Antibody replacements against a Kocuria single-stranded DNA-binding protein

The target, single-stranded DNA-binding protein from Kocuria: MHYLGGIVNFTPASFAGFLGSEPTVRHTNSGRTVTRLRVGVTSEYRDSAGEIRQRDTLWITCEAWGDFAERLGELSKGDPFVGIGEWRQSNWEDEQGKERSSRFVYLTGGGLNLAFGRSSAQDNTEADEEETDSPGSSTDDEQENPL

The starting antibody Fv, each chain numbered sequentially: VH: EVQLQESGPSLVKPSQTLSLTCSVTGDSIALGKFSWIRKFPGNKLEYMGYIAVSGNSYYHPSLKSRISITRDTSKNQYYLQLNSVTTEDTATYYCARDKKGYWGQGTSVTVSS VL: DIVLTQSPATLSVTPGDSVSLSCRASQSIGEQLHWYQQKSHESPRLLIKYATVLASGIPSRFSGSGSGTDFTLSINSVETEDFGMYFCQQTLSRPSTFGGGTKLEIK

Backbone model:
Amino acid sequence: MHYLGGIVNFTPASFAGFLGSEPTVRHTNSGRTVTRLRVGVTSEYRDSAGEIRQRDTLWITCEAWGDFAERLGELSKGDPFVGIGEWRQSNWEDEQGKERSSRFVYLTGGGLNLAFGRSSAQDNTEADEEETDSPGSSTDDEQENPL
Amino acid sequence: EVQLQESGPSLVKPSQTLSLTCSVTGDSIALGKFSWIRKFPGNKLEYMGYIAVSGNSYYHPSLKSRISITRDTSKNQYYLQLNSVTTEDTATYYCARDKKGYWGQGTSVTVSS
Amino acid sequence: DIVLTQSPATLSVTPGDSVSLSCRASQSIGEQLHWYQQKSHESPRLLIKYATVLASGIPSRFSGSGSGTDFTLSINSVETEDFGMYFCQQTLSRPSTFGGGTKLEIK
């Protein structure tokens, strides 16, 4: 608990989107599980012709640790996701000494967004997504630090 | 202990539909990825597809037009349906939670007239 | 599809020998590679997950190494129970794919 005089800077995160890739699971030298997720948040708007269009996707890199991370590793590309946590930034130097940084959400909660309901009949008709384009591929995705 | 068990016919005629059931104990099919994988004569493995935690199914592109993977969470079972089979579909079929290392014992299916 | 190429196709050894099996990916898959053993009349058995992590209950004579495109499964001092087929699997990208396998057989 923080009082006003002891308020720590805090940047909460709360979002809903879809996994843009398979979860990436790895294990640290101490054996702790770390799972990284890429979540795409795409909102809609109506254009001047009245057609529904999509905004550019906001890509959120997320990390989770421990048992929660193991459970998140069971999710799949395309799954609807809700997440809660805290925005954090990792900073490092690359092999050439250049300063690098990336922002991510340290997840404290999340899972399947049940607003997208499931049924056996509709599950039977699910088609392969075969998506090829992900705007999140940059050096910011290549974190060297275990966050 | 997690156990998976395949059941269904061992012989199917060409052009018919192959239907298999996987019964799962010791784990909930709603909480993990559950897959169908087959092994052809000659020891070649093919990942046919899986049903995700969300209930969405994802299929090998070569099978997409004729495959269906579904589940019934109340029975803790999931299913494979493969339409319009040919002799090239003769294989041993496995249900699996492959990421965790749990596989059924396999069921041999022959497609022959 | 990401193609996994395993070599050699067959490896004949005497119990007690140490061996290495190769799996090469057609593009980088990071560490998202897993190794399985399949003995005659048995289901595949997970040996190594994520390229290097020994699966639960697997003897320490098995080890995995590599990342990116080149991966190796090593068996230190092969035992008679180790003969059978060995497969690698990638799980980075759908569809998940397997290698063609290496048969480990008694010389």

Every structure and outcome here is computed, not measured.

1. Problem: Is predicted binding up, down or flat after heavy-chain lysine 33 to proline (CDR-H1) and light-chain tyrosine 50 to glutamate (CDR-L2)? Solution: Flat, so the starting design remains the parent sequence, the best so far. Pro33 gives up a salt bridge to target Glu22 and contact with Ser76, touching Glu74 instead. Glu50 leaves target Val25 for Arg26 and adds hydrogen bonds to His27. Gains and losses may cancel.

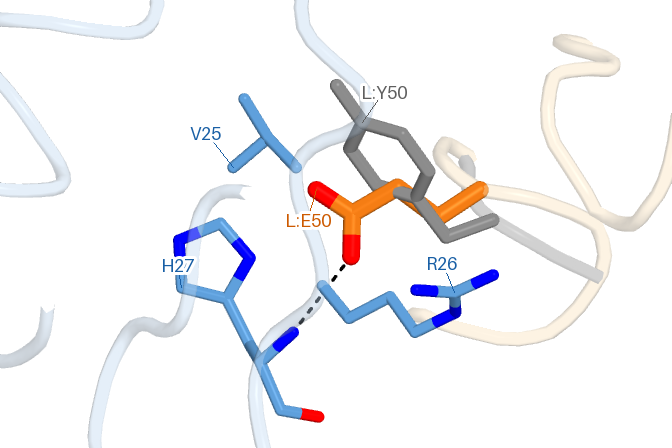
Light-chain tyrosine 50 to glutamate near target Val25, Arg26 and His27, with the old side chain gray, the new orange and the target blue. Only one of the repeated predictions is pictured each time, with dashes for its possible hydrogen bonds; a bond that most other predictions lack is treated as absent in the text.

2. Problem: Is any binding penalty predicted from light-chain glutamate 31 to tyrosine (CDR-L1) and valine 53 to alanine (CDR-L2)? Solution: None; it is a large bonus, and both enter the parent sequence. Glu31 has no lasting contact, whereas in the shifted pose Tyr31 lies against target Arg26 and Asp133, its backbone hydrogen-bonding to Glu131. Ala53 sits closer against target His27 than valine does. An aromatic ring plausibly suits arginine's flat charged group, though this trial cannot divide the credit.

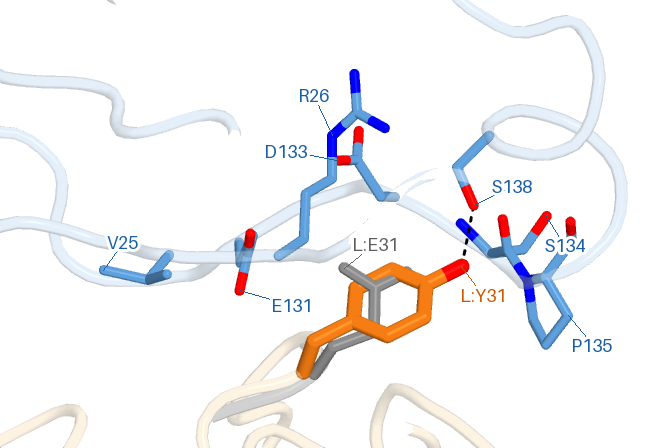
Light-chain glutamate 31 to tyrosine near target Arg26, Glu131 and Asp133.

3. Problem: Would light-chain tyrosine 31 to arginine and tyrosine 50 to glycine strengthen the modelled grip? Solution: No, they weaken it greatly, and no reliable pose emerges. The pair removes both rings from the target strand spanning Val25 to His27, and Arg31 may also repel target Arg26.

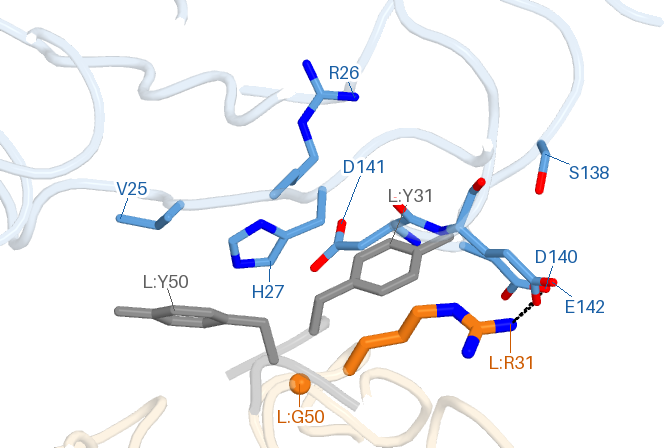
Light-chain tyrosine 31 to arginine and tyrosine 50 to glycine near target Val25, Arg26 and His27.

4. Problem: Compared with the parent sequence, do heavy-chain alanine 52 to serine (CDR-H2) and light-chain tyrosine 31 to glutamine improve predicted binding? Solution: No, it declines sharply. The pose moves, and Ser52 only grazes target Ser76, as alanine does. Gln31 merely brushes target Arg26 and loses Asp133 and Glu131, making the missing ring the likelier cause.

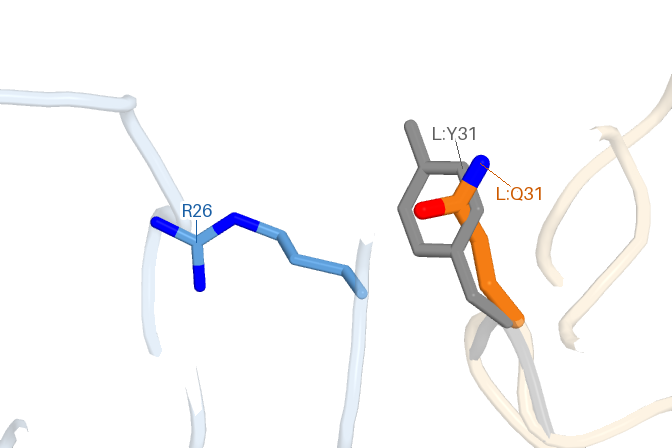
Light-chain tyrosine 31 to glutamine beside target Arg26.

5. Problem: Do heavy-chain alanine 52 to serine and light-chain alanine 53 to serine improve the modelled fit? Solution: No, predicted binding is about unchanged, and neither is kept. In a shifted pose, Ser53 adds a hydrogen bond to target His27, while Ser52 skims target Ser76 and Asp79. Ser52 seems tolerated, which points further to Gln31 in trial 4.

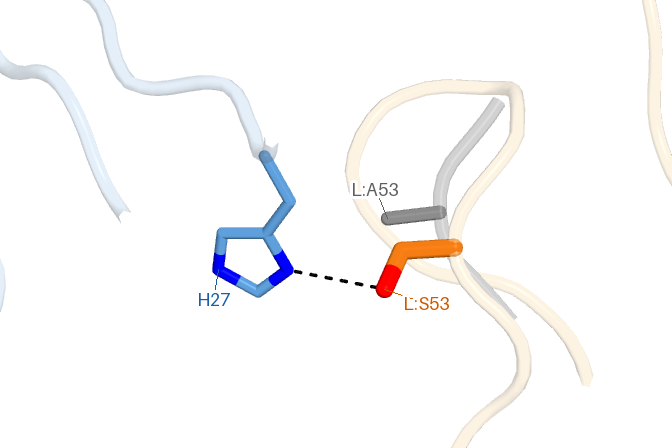
Light-chain alanine 53 to serine beside target His27.

6. Problem: If built, would a variant with light-chain tyrosine 31 to glutamine and alanine 53 to glutamine beat the parent sequence? Solution: Probably not; it is predicted to fall far short, with no dependable pose. The ring against target Arg26 is gone again, and Gln53 might crowd target His27.

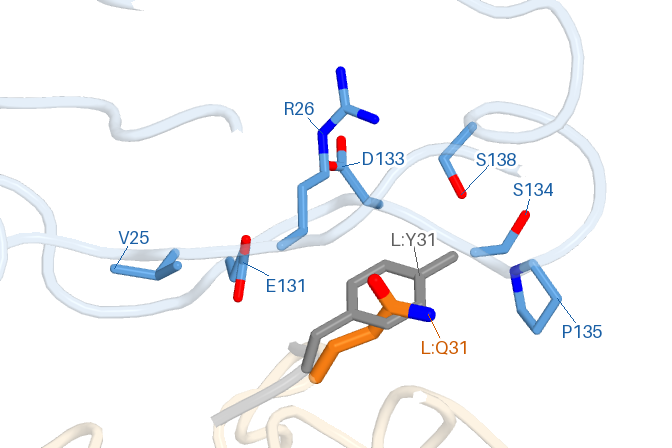
Light-chain tyrosine 31 to glutamine near target Arg26, Glu131 and Asp133.

7. Problem: Is predicted binding up, down or flat after heavy-chain glycine 32 to arginine (CDR-H1) and light-chain tyrosine 31 to asparagine? Solution: Far down, and the antibody cannot be placed with confidence. Gly32 only skims target Glu74, and arginine may lack room there despite its complementary charge. Losing Tyr31 from target Arg26 could also explain the drop.

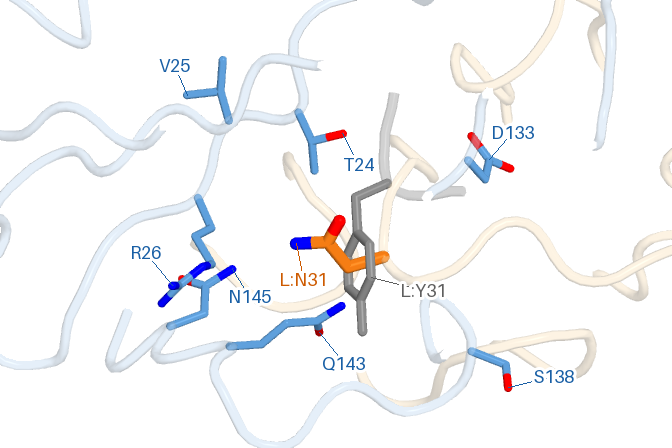
Light-chain tyrosine 31 to asparagine near target Arg26 and Asp133.

8. Problem: Is any binding penalty predicted from heavy-chain tyrosine 50 to arginine (CDR-H2)? Solution: Yes, a penalty. Tyr50 hydrogen-bonds to target Glu22 and Ser76 and rests against the latter. In a shifted pose, Arg50 forms a salt bridge to Glu22 and keeps a Ser76 hydrogen bond but loses the packing. The added charge apparently cannot make up for the ring.

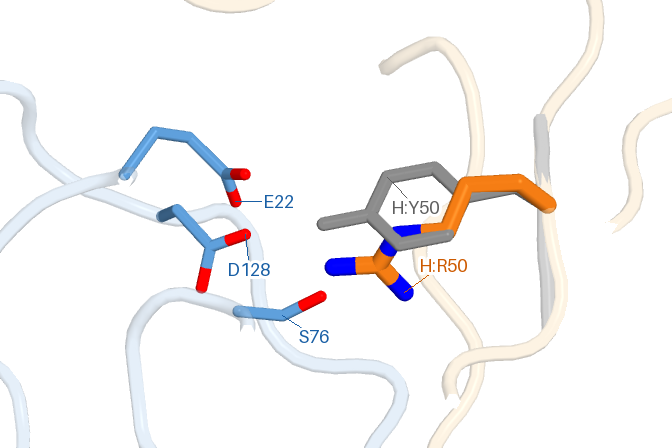
Heavy-chain tyrosine 50 to arginine near target Glu22 and Ser76.

9. Problem: Would heavy-chain leucine 31 to glutamine and glycine 32 to tyrosine, both in CDR-H1, strengthen the modelled grip? Solution: No, they weaken it greatly, leaving no trustworthy pose. Both original residues only brush target Glu74, so lost contacts explain little. As in trial 7, bulk at position 32 may distort the loop.

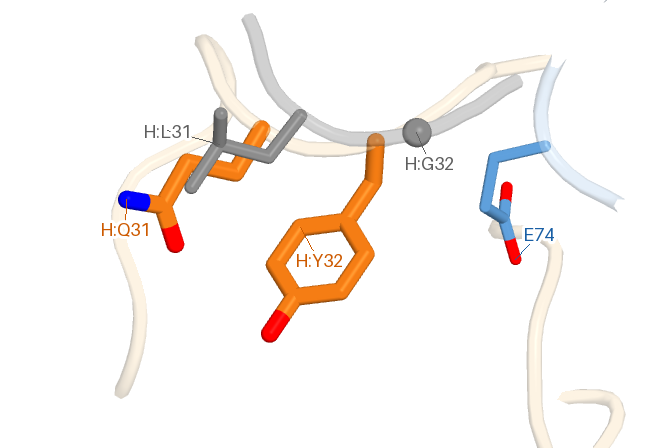
Heavy-chain leucine 31 to glutamine and glycine 32 to tyrosine near target Glu74.

10. Problem: Compared with the parent sequence, does heavy-chain valine 53 to methionine (CDR-H2) improve predicted binding? Solution: Yes, it improves, and Met53 joins the parent sequence. Valine contacts target Glu74, while methionine also reaches Leu75. The pose adjusts, and heavy-chain Lys33 loses its contacts with both. A longer, flexible, nonpolar side chain seems to fill this spot better.

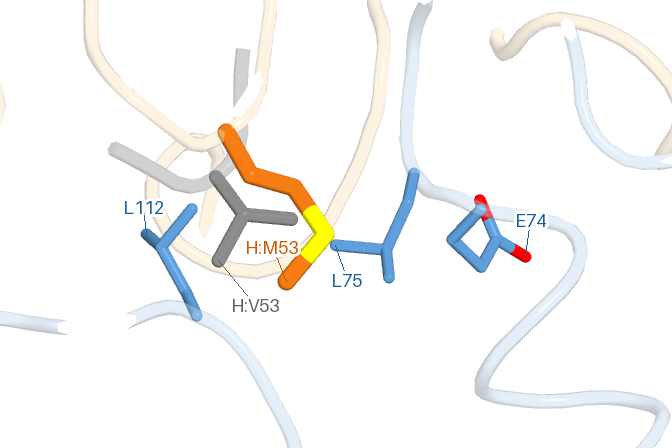
Heavy-chain valine 53 to methionine near target Glu74, Leu75 and Leu112.

11. Problem: Do heavy-chain lysine 33 to tyrosine and light-chain proline 95 to threonine (CDR-L3) improve the modelled fit? Solution: No, predicted binding worsens sharply, with no reliable pose. Lys33's salt bridge to target Glu22 and hydrogen bond to Ser76 are forfeited. Trial 1 tolerates losing that lysine, however, so tyrosine's bulk may matter more, or Pro95, which only grazes target Glu130, may shape its loop.

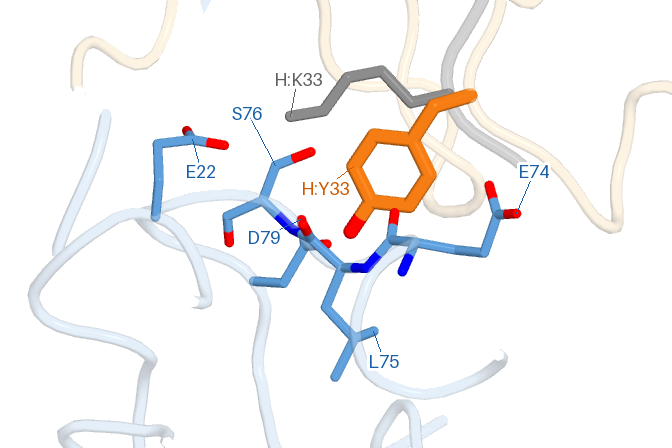
Heavy-chain lysine 33 to tyrosine near target Glu22 and Ser76.

12. Problem: If built, would a variant with heavy-chain methionine 53 to valine and light-chain serine 93 to glycine (CDR-L3) beat the parent sequence? Solution: Probably not; it is predicted to fall short. Val53 keeps target Glu74 but loses Leu75, consistent with trial 10. Gly93 drops serine's faint contacts with target Glu130 and Thr132 and may contribute too.

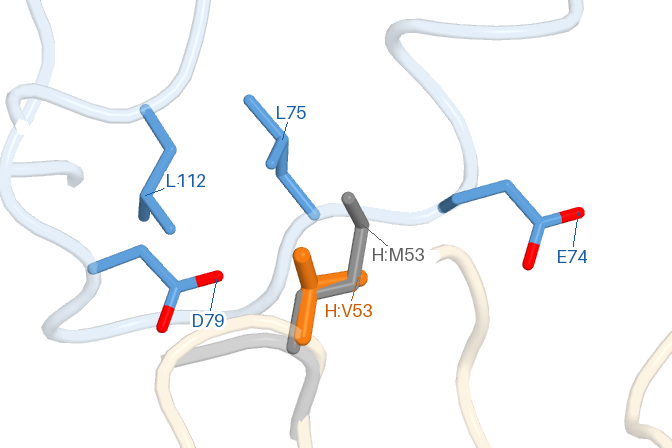
Heavy-chain methionine 53 to valine near target Glu74 and Leu75.

13. Problem: Is predicted binding up, down or flat after heavy-chain serine 57 to threonine (CDR-H2) and light-chain arginine 94 to tyrosine (CDR-L3)? Solution: Up, and both enter the parent sequence. Position 57 makes no lasting contact either way. Tyr94 keeps arginine's contact with target Glu22 and gives up those with Asp128 and Glu130, but removes a positive charge beside Lys77, which may help. As the pose shifts, heavy-chain Met53 meets target Leu112 and light-chain Lys49 pairs with target Glu70. Neither replacement is tested alone.

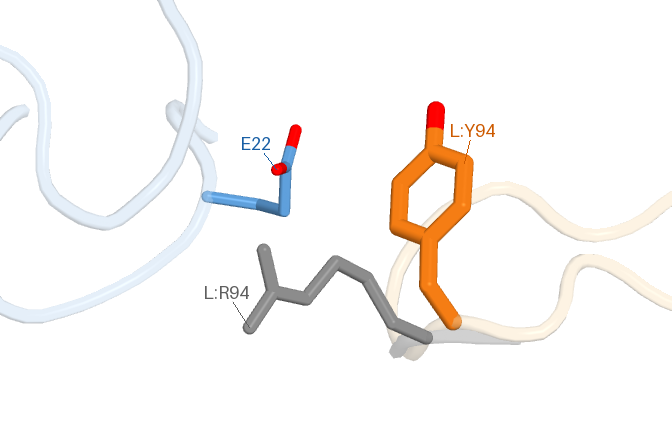
Light-chain arginine 94 to tyrosine beside target Glu22.

14. Problem: Is any binding penalty predicted from heavy-chain methionine 53 to lysine and threonine 57 to tyrosine? Solution: Yes, a large one, and no convincing pose remains. Lysine puts a charge where methionine nestles against target Glu74 and Leu112, probably a poor match for the leucine. Tyr57 adds bulk at a position without steady contact, with unknown effect.

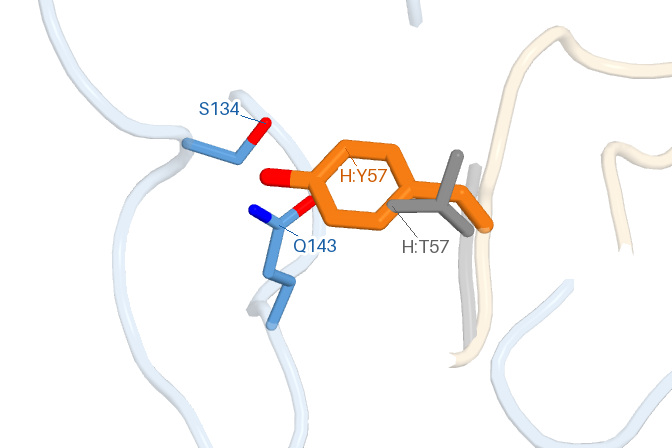
Heavy-chain threonine 57 to tyrosine near target Ser134 and Gln143.

15. Problem: Would heavy-chain lysine 99 to tyrosine (CDR-H3) strengthen the modelled grip? Solution: No, it stays roughly where it was, and lysine is retained. Lys99 forms a salt bridge to target Glu22 and hydrogen-bonds to Gly73's backbone. In a shifted pose, Tyr99 lies along the target helix at Gly73 and Glu74 and hydrogen-bonds to Glu70's backbone, apparently an even trade.

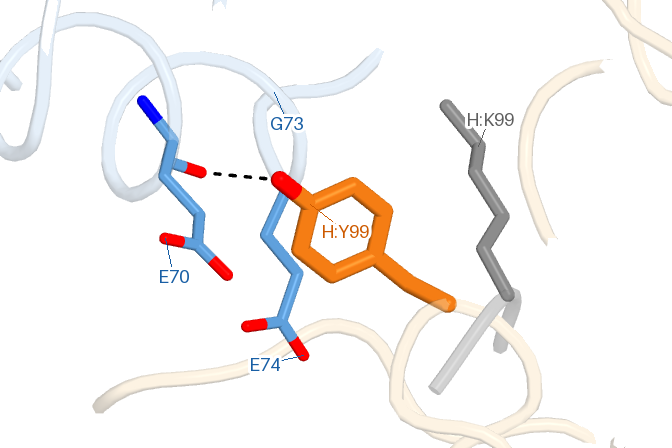
Heavy-chain lysine 99 to tyrosine near target Glu70, Gly73 and Glu74.

16. Problem: Compared with the parent sequence, do heavy-chain methionine 53 to tyrosine and arginine 97 to asparagine (CDR-H3) improve predicted binding? Solution: No, it declines. Tyr53 keeps target Leu112 but leaves Glu74 for Pro80, Leu114 and Gly117. Asn97 loses the salt bridge to target Glu74, and in the altered pose heavy-chain Ser54 loses its hydrogen bond to target Asp79. These losses probably outweigh the ring's new contacts.

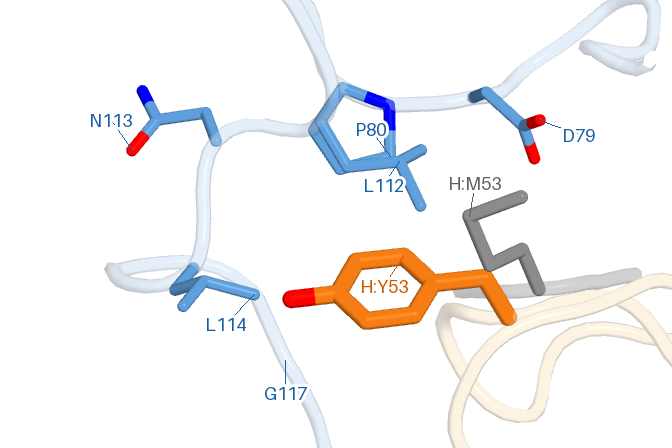
Heavy-chain methionine 53 to tyrosine near target Pro80, Leu112, Leu114 and Gly117.

The best design comes from trial 13 and carries heavy-chain Met53 and Thr57 with light-chain Tyr31, Ala53 and Tyr94. It has a confidently modelled interface and is predicted to bind far better than the start.

Its sequence: VH: EVQLQESGPSLVKPSQTLSLTCSVTGDSIALGKFSWIRKFPGNKLEYMGYIAMSGNTYYHPSLKSRISITRDTSKNQYYLQLNSVTTEDTATYYCARDKKGYWGQGTSVTVSS VL: DIVLTQSPATLSVTPGDSVSLSCRASQSIGYQLHWYQQKSHESPRLLIKYATALASGIPSRFSGSGSGTDFTLSINSVETEDFGMYFCQQTLSYPSTFGGGTKLEIK

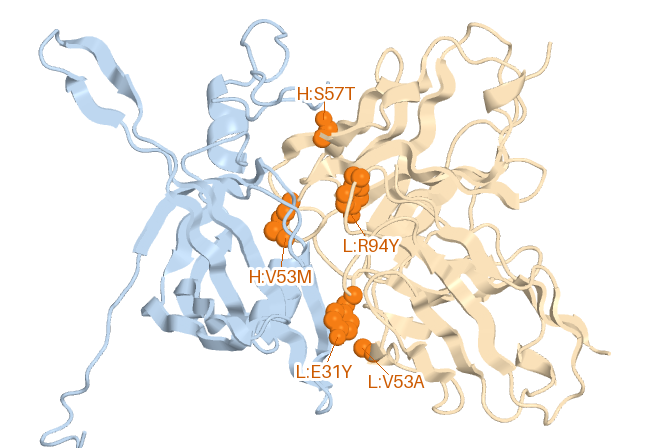
The final complex, with the target pale blue, the antibody pale orange and side chains differing from the start as orange spheres.

For the target strand from Thr24 to His27, the predictions favor light-chain Tyr31 against Arg26 and a small residue at light-chain 53 beside His27, with Gln32 and Tyr50 completing the patch. They favor flexible, nonpolar methionine at heavy-chain 53 between target Glu74 and Leu112, tyrosine at heavy-chain 50 against target Ser76, and uncharged tyrosine at light-chain 94 by target Glu22.

The favored design meets the target's acids with heavy-chain Arg97 at Glu74, Ser54 at Asp79, Lys33 and Lys99 at Glu22, and light-chain Lys49 at Glu70, although Lys33 and Lys99 each appear replaceable. The predictions discourage arginine at heavy-chain 50 and, on evidence from paired replacements only, losing light-chain Tyr31, enlarging heavy-chain Gly32 or placing lysine at heavy-chain 53.